# Mutating a minibinder against the sigma factor SigV

The surface this binder covers is mostly helical, with aliphatic and aromatic side chains lying among charged ones. It belongs to the clostridial RNA polymerase sigma factor SigV, and the sequence used may be only one domain of that protein.

Target sequence: MSAIDKETFCKLVKEYTPNMYRLSFGILHSKADAEDAVGEGILKAYENLHTLRKPERFRPWIMQITANEARKIYQKAKRVAVMEQVEEMAPAFVDDHHELWDAVMMLDVIYREVIILYFYEALPIKEIGRILRIAEGTVKSRLSRGKKQLREML

Starting binder, 93 residues: MSAARRAWRLAREILREHPGEELEAALLRILFAIRGAVEGFRSLEDVVREINRVMRENPGPEILREYALAAIPELARDPERAERLERLLREEE

Structure prediction before any mutation:
């Protein structure tokens, strides 16, 4: 049976919605798409609440569901939005408040997602591998390459 | 020079005297954590907890603490939030 009841689920979802949104926006670079990914992620999480075996696993569990939904939307949008990606990658007025985030958004998505999970969400490499369904060695190499690209931008 | 570049320049000065990939990764984690706090998408309590964890997991916790305290004024636009973060970091010791 599930590790938490429905009332606890709703409380935790409210708590982690900003984290889900940050990851989704980092992958999708679109407010509307990120909101869709978060909404679908919440629905999927509720439908699959029985798969959460330990309450302390809620954070990596909800982030995995969210990453899956965002990546599905990304792949669909990628096939359609190749020309639109160029438009979003060159914002006319990047201000000083968001320069680190904007640098992260300039990375390819495979680097962006590990950077966000590691640096913004503070998740260990093992959990990132579970969330993204990639080997720990792949997480490490993507972090190394993403960090290098970020340092060159700074 | 942007705020992130100013804050990272401080880290590069530290790395010049104390080179190492582990220290570099830790400094970068602190930079991101402070930026999240001052930009408002991470709570101050979460960021303090992460910085303290980074200090526990890496050699040279005093270097890391000194970097965090020096980077806050470079990254923060809101003096009240910067002061709160600085206070919380000092109290966790």
């Amino acid at each position: 049976m599930s590790a938490i009841d429905k009332e606890t689920f709703c409380k935790l979802v409210k708590e982690y919605t900003p984290n889900m949104y940050r990851l989704s926006f980092g992958i999708l670079h679109s407010k509307a798409d990120a909101e869709d990914a978060v909404g679908e992620g919440i629905l999927k999480a509720y439908e699959n609440l029985h798969t959460l075996r330990k309450p302390e696993r809620f954070r990596p569990w909800i982030m995995q569901i969210t990453a899956n939904e965002a990546r599905k939307i990304y792949q669909k949008a990628k096939r359609v939005a190749v020309m639109e990606q160029v438009e979003e990658m060159a914002p006319a007025f990047v201000d000083d408040h968001h320069e680190l985030w904007d640098a992260v958004m300039m990375l390819d998505v495979i680097y962006r997602e590990v950077i966000i999970l590691y640096f913004y969400e503070a998740l260990p490499i093992k959990e990132i591998g579970r969330i993204l369904r990639i080997a720990e060695g792949t997480v490490k190499s993507r972090l190394s390459r993403g960090k290098k690209q970020l340092r060159e931008m700074l | 020079m942007s705020a992130a570049r100013r804050a990272w320049r401080l880290a590069r000065e530290i790395l010049r005297e104390h080179p190492g990939e582990e220290l570099e990764a830790a400094l970068l984690r602190i930079l991101f954590a402070i930026r999240g706090a001052v930009e408002g998408f991470r709570s101050l309590e979460d960021v303090v907890r992460e910085i303290n964890r980074v200090m526990r997991e890496n050699p040279g916790p005093e270097i890391l603490r000194e970097y965090a305290l020096a980077a806050i004024p470079e990254l923060a636009r809101d003096p009240e939030r910067a002061e709160r973060l600085e206070r919380l970091l000092r109290e966790e010791e």

Every structure and outcome here comes from a prediction model, and no binding has been measured. Each step mutates the reference, meaning the best binder so far, and is compared with it.

## Step 1: F41K

Q: What happens when a loop phenylalanine in the binder becomes lysine?

A: Predicted affinity is lower, and the starting design remains the reference. Phe41 rests against the target's Arg22 and Tyr120, whereas the lysine variant cannot be placed reliably. Lysine probably makes a poor substitute because it lacks the flat ring and brings positive charge near an arginine.

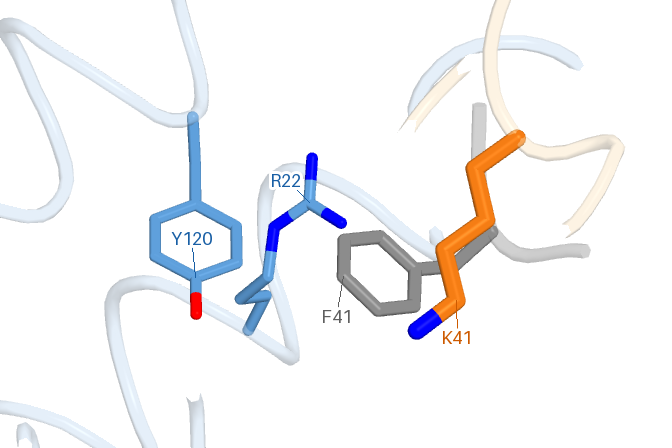
F41K beside Arg22 and Tyr120, with the old side chain gray, the new one orange and target residues blue. These views use one predicted model apiece and draw its polar contacts as dashes; the text follows the consensus of the predictions, so the two can differ.

## Step 2: L28K

Q: How does lysine fare in place of a leucine in the binder's second helix?

A: The variant is predicted to bind worse and is dropped. Leu28 lies against the target's Phe119 and Lys147; with lysine, the binding position becomes uncertain. A positive charge plausibly suits neither the nonpolar ring nor the neighboring lysine.

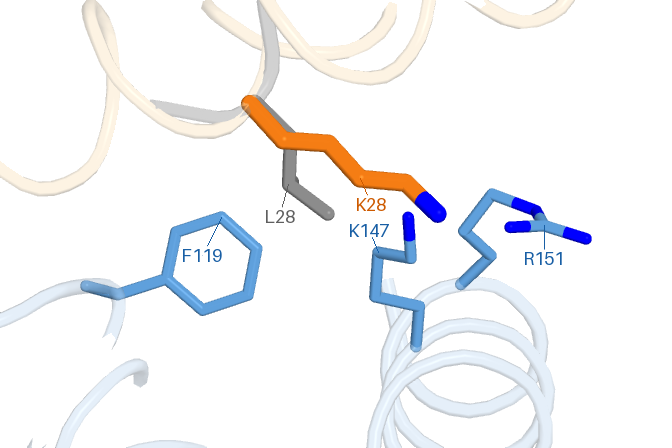
L28K overlaid on the reference pose, with target Phe119, Lys147 and Arg151.

## Step 3: R42V

Q: What does valine do in place of the binder's loop residue Arg42?

A: The modelled interaction gets weaker, so arginine stays. Arg42 only grazes the target's Phe119, Tyr120 and Ala122, yet the valine variant has no dependable placement. Such light contacts do not explain the loss.

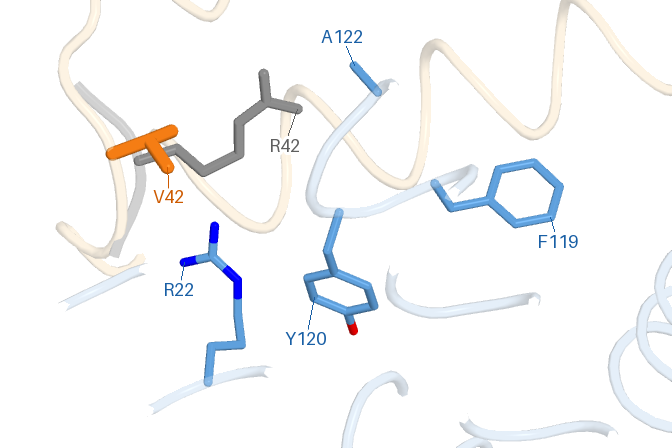
R42V overlaid on the reference pose, with target Arg22, Phe119, Tyr120 and Ala122.

## Step 4: R42L

Q: And leucine at the same position?

A: Predicted affinity is again lower, and the mutation is discarded. The model cannot settle on a bound arrangement here either. Both replacements are nonpolar and shorter than arginine, suggesting that its reach or charge matters at this edge.

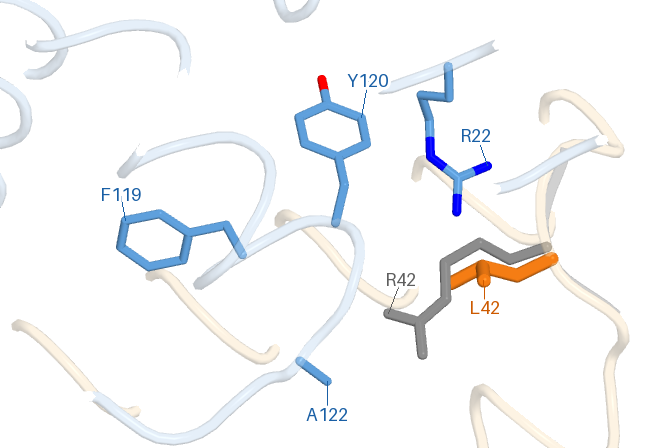
R42L overlaid on the reference pose, with target Arg22, Phe119, Tyr120 and Ala122.

## Step 5: E50M

Q: What follows when a glutamate in the binder's third helix becomes methionine?

A: The modelled interaction weakens, leaving the reference unchanged. Glu50 just brushes the target's Ala122, and the methionine variant docks without confidence. That faint contact offers no clear cause.

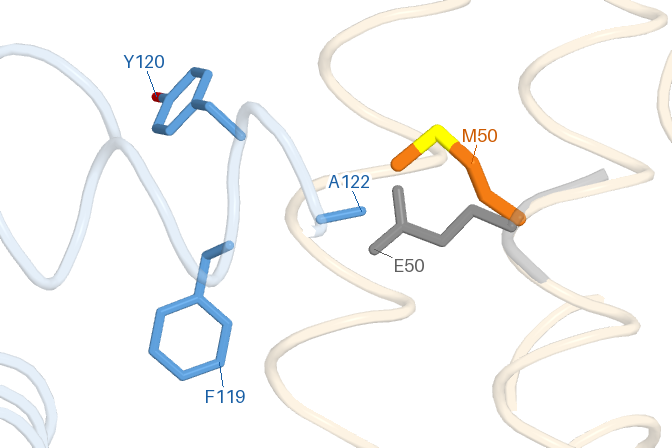
E50M near target Phe119, Tyr120 and Ala122.

## Step 6: A3R

Q: How does arginine near the start of the binder's first helix affect the design?

A: It is predicted to bind worse, so alanine is retained. Ala3 skims the target's Asp96 and Glu99. Arginine could in principle pair with those acids, but no trustworthy complex emerges, perhaps because its bulk is hard to accommodate.

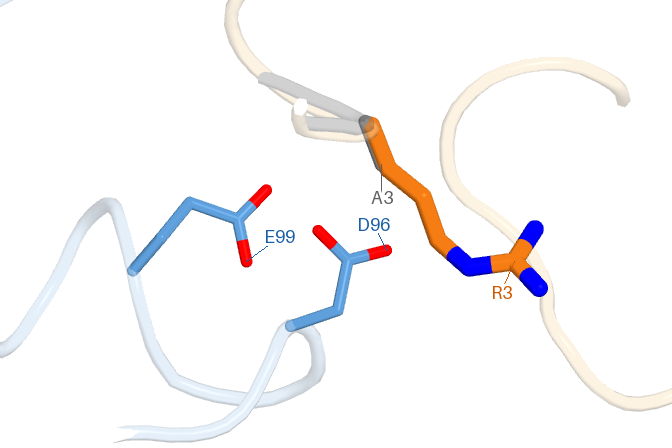
A3R overlaid on the reference pose, with target Asp96 and Glu99.

## Step 7: G60A

Q: What does adding a methyl group to a binder loop glycine do?

A: Predicted affinity is higher, and G60A becomes the reference. Neither glycine nor alanine here touches the target consistently, although the binder's Ala4 now meets target Leu100. The effect is presumably indirect: alanine restricts backbone motion and may change how the helices sit.

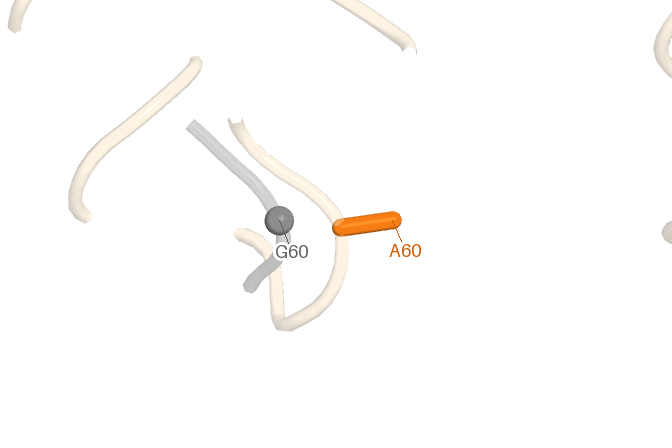
G60A, with no target residue close enough to draw.

## Step 8: F32Q

Q: What happens when Phe32, in the binder's second helix, becomes glutamine?

A: The modelled interaction gets much weaker, and the mutation is rejected. Phe32 nestles among the target's Leu100, Val104, Phe119, Tyr120 and Leu150. The glutamine variant has no convincing docking, probably because a polar amide gives up water for little return in this oily pocket.

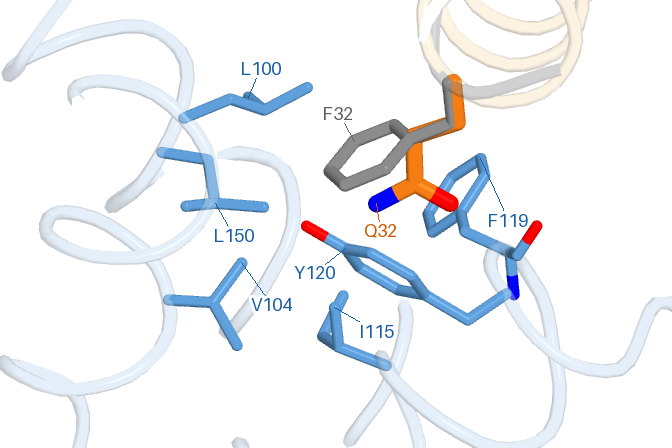
F32Q overlaid on the reference pose, with target Leu100, Val104, Ile115, Phe119, Tyr120 and Leu150.

## Step 9: F32Y

Q: How does tyrosine compare at that position?

A: This variant is predicted to bind far worse and is also set aside. The ring survives, but a reliable placement does not. The added hydroxyl may crowd the pocket or be buried without a hydrogen-bond partner.

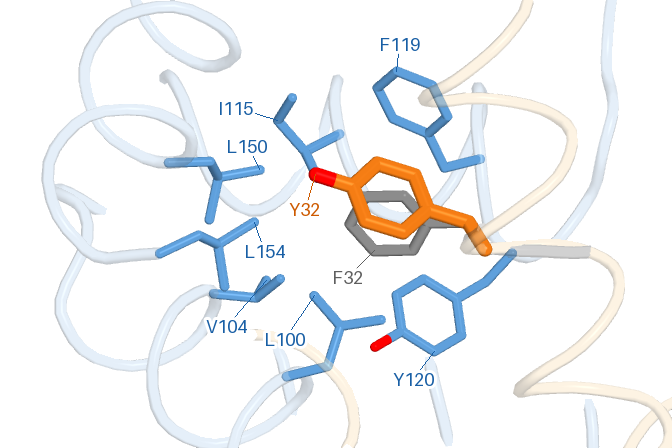
F32Y overlaid on the reference pose, with target Leu100, Val104, Ile115, Phe119, Tyr120, Leu150 and Leu154.

## Step 10: F32I

Q: What about isoleucine there?

A: Predicted affinity is much lower, so Phe32 stays. Isoleucine is nonpolar, yet the bound arrangement is again uncertain. Together, these substitutions suggest that the pocket needs phenylalanine's size and flat shape as well as its hydrophobicity.

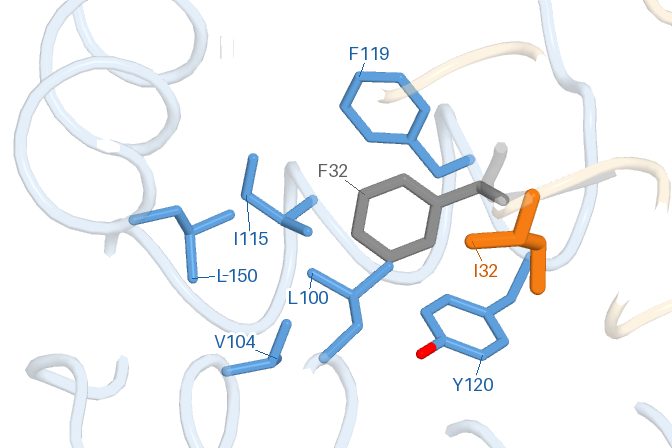
F32I among target Leu100, Val104, Ile115, Phe119, Tyr120 and Leu150.

## Step 11: E50L

Q: How does the binder respond to leucine at position 50?

A: The modelled interaction becomes far weaker, and glutamate is kept. As with methionine, the model is unsure where the binder sits. Glu50's marginal contact with target Ala122 cannot account for this; its charge may help the binder's own structure.

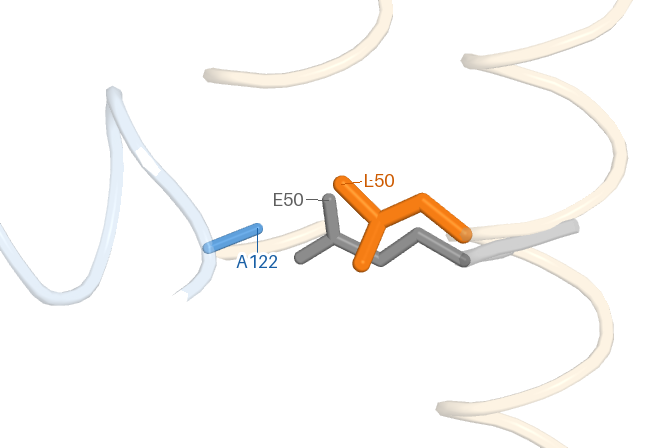
E50L near target Ala122.

## Step 12: W8A

Q: What is the effect of alanine replacing tryptophan in the binder's first helix?

A: The design is predicted to bind much worse, and the reference stands. Trp8 leans on the target's Arg151 and Leu154, while the alanine variant lacks a well-defined docking. A methyl group likely cannot replace the broad ring against those side chains.

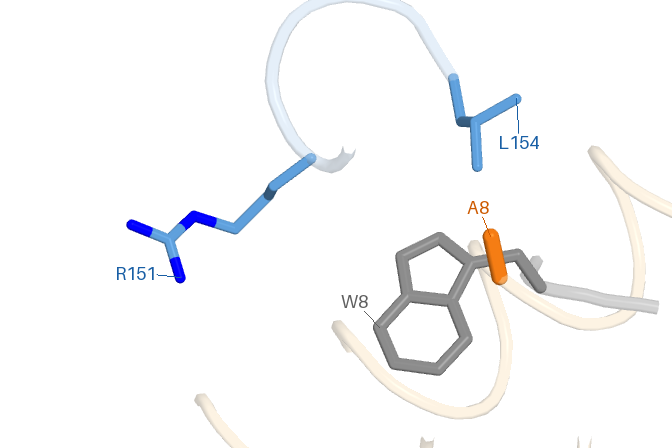
W8A beside target Arg151 and Leu154.

## Step 13: R35D

Q: What does reversing the charge at position 35, in the binder's second helix, do?

A: Predicted affinity is much higher, and R35D joins G60A in the reference. Arg35 forms a salt bridge with target Glu99 and touches Leu100. Aspartate gives up the bridge, keeps the Leu100 contact and hydrogen-bonds to target Tyr120.

Elsewhere, binder Leu31 gains contact with target Leu100, binder Phe32 with Ile115, and binder Glu39 with His98, while binder Ala4 loses a backbone hydrogen bond to Glu99. The shorter side chain may let the helix seat more closely.

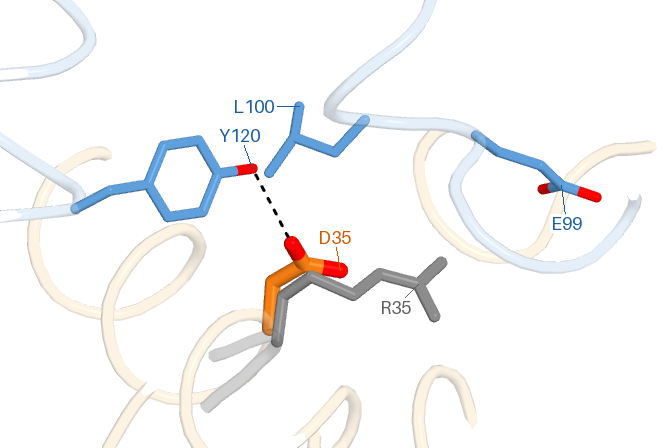
R35D with target Glu99, Leu100 and Tyr120.

## Step 14: R77F

Q: How does phenylalanine perform in place of the binder's loop residue Arg77?

A: The modelled interaction is weaker, so the mutation is not adopted. Arg77 touches target His97 and hydrogen-bonds to its backbone. Phenylalanine keeps the contact but cannot donate that bond, a likely reason for the decline. Binder Phe41 also loses touch with target His98.

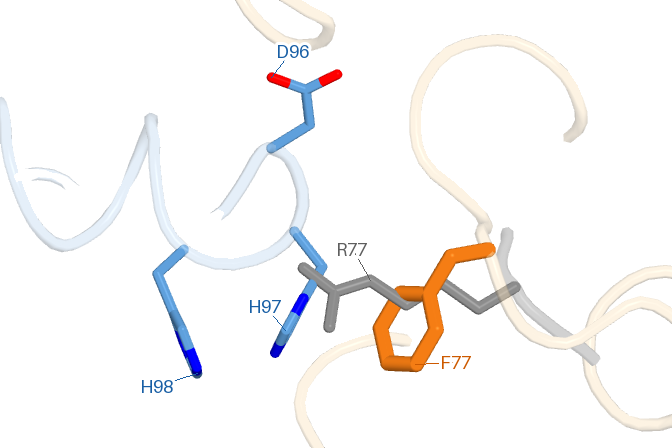
R77F with target Asp96, His97 and His98.

## Step 15: D35Y

Q: What happens when the binder's Asp35 becomes tyrosine?

A: Predicted affinity is far lower, and aspartate remains. Tyr35 contacts the target's Leu100 and Tyr120, but the hydrogen bond to Tyr120 disappears. Binder Phe32 leaves target Ile115, and binder Glu39 leaves His98. At target Glu99, binder Arg5 gains a salt bridge while Ala3 loses a backbone hydrogen bond. Like arginine, tyrosine may be too large for close seating.

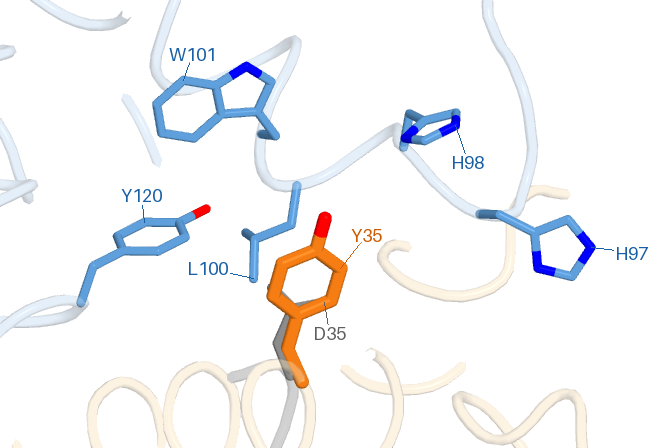
D35Y with target His97, His98, Leu100, Trp101 and Tyr120.

## Step 16: F41N

Q: How does asparagine do at the binder's loop position 41?

A: The variant is predicted to bind far worse and is abandoned. Phe41 here contacts the target's Arg22, His98 and Tyr120; asparagine scarcely reaches Arg22. The binder also loses Ala4's contact with Leu100, Phe32's with Ile115, and Asp35's hydrogen bond to Tyr120. Taken with F41K, this suggests that the ring helps hold the wider interface in place.

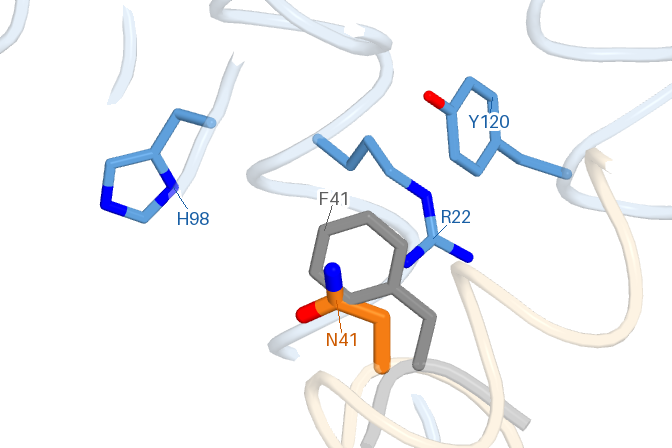
F41N with target Arg22, His98 and Tyr120.

## Step 17: E39Q

Q: What comes of neutralizing Glu39 in the binder's second helix?

A: The modelled interaction gets stronger, and E39Q enters the reference. Glu39 touches target His98, whereas glutamine has no lasting contact, and binder Phe41 loses His98 too. The contacts do not explain the gain, though removing a negative charge near the binder's Asp35 might help.

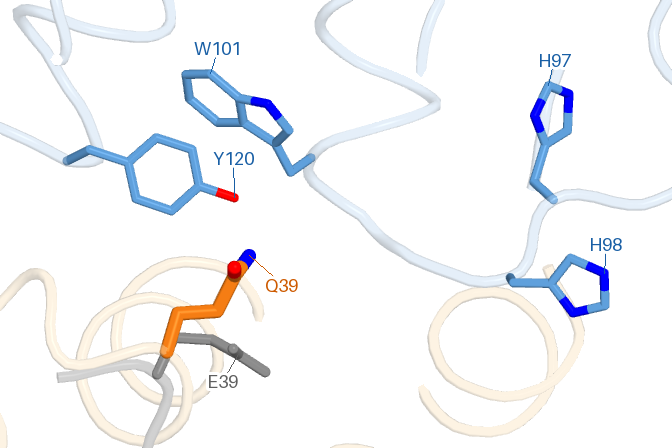
E39Q with target His97, His98, Trp101 and Tyr120.

## Step 18: Q39T

Q: And threonine at position 39?

A: Predicted affinity is lower, so glutamine stays. Neither residue contacts the target steadily, and the decline comes despite a new backbone hydrogen bond from binder Phe41 to target Arg22. Neutrality alone seems insufficient; threonine's branched side chain may suit the helix less well.

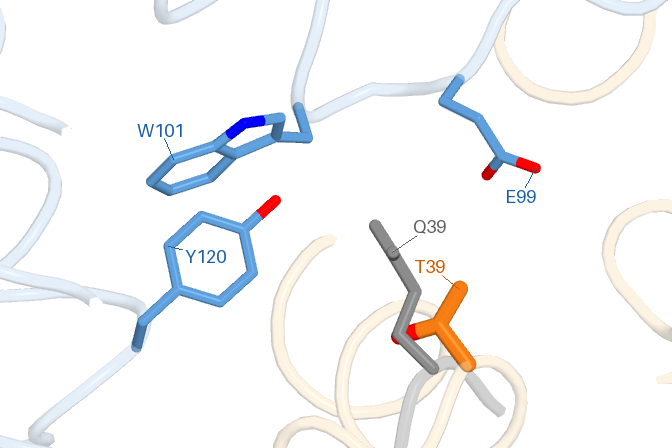
Q39T with target Glu99, Trp101 and Tyr120.

## What SigV wants from a binder

The best design carries G60A, R35D and E39Q. It is predicted to bind far better than the starting binder, and its interface is modelled with confidence.

Final sequence: MSAARRAWRLAREILREHPGEELEAALLRILFAIDGAVQGFRSLEDVVREINRVMRENPAPEILREYALAAIPELARDPERAERLERLLREEE

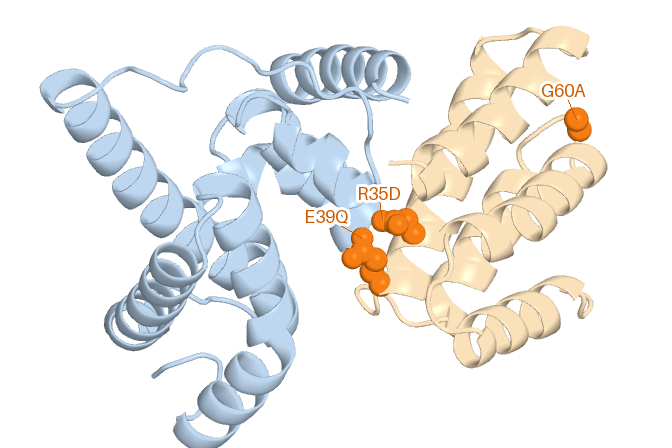
The final complex, with the target pale blue, the binder pale orange and side chains that differ from the start as orange spheres.

The predictions favor phenylalanine at binder position 32, filling the target pocket of Leu100, Val104, Ile115, Phe119, Tyr120 and Leu150. Around it, they favor nonpolar Leu28 against target Phe119 and Lys147, the broad ring of Trp8 against Arg151 and Leu154, and aromatic Phe41 against Arg22, Trp101 and Tyr120. At position 35, they prefer a short acid that hydrogen-bonds to target Tyr120.

At the binder's margins, the predictions favor keeping Ala3, Arg42, Glu50 and Arg77, with glutamine at 39 and alanine at 60. They argue against charged or polar replacements for the nonpolar anchors, shrinking Trp8, reshaping Phe32, bulky residues at 35, and nonpolar replacements at 42, 50 or 77.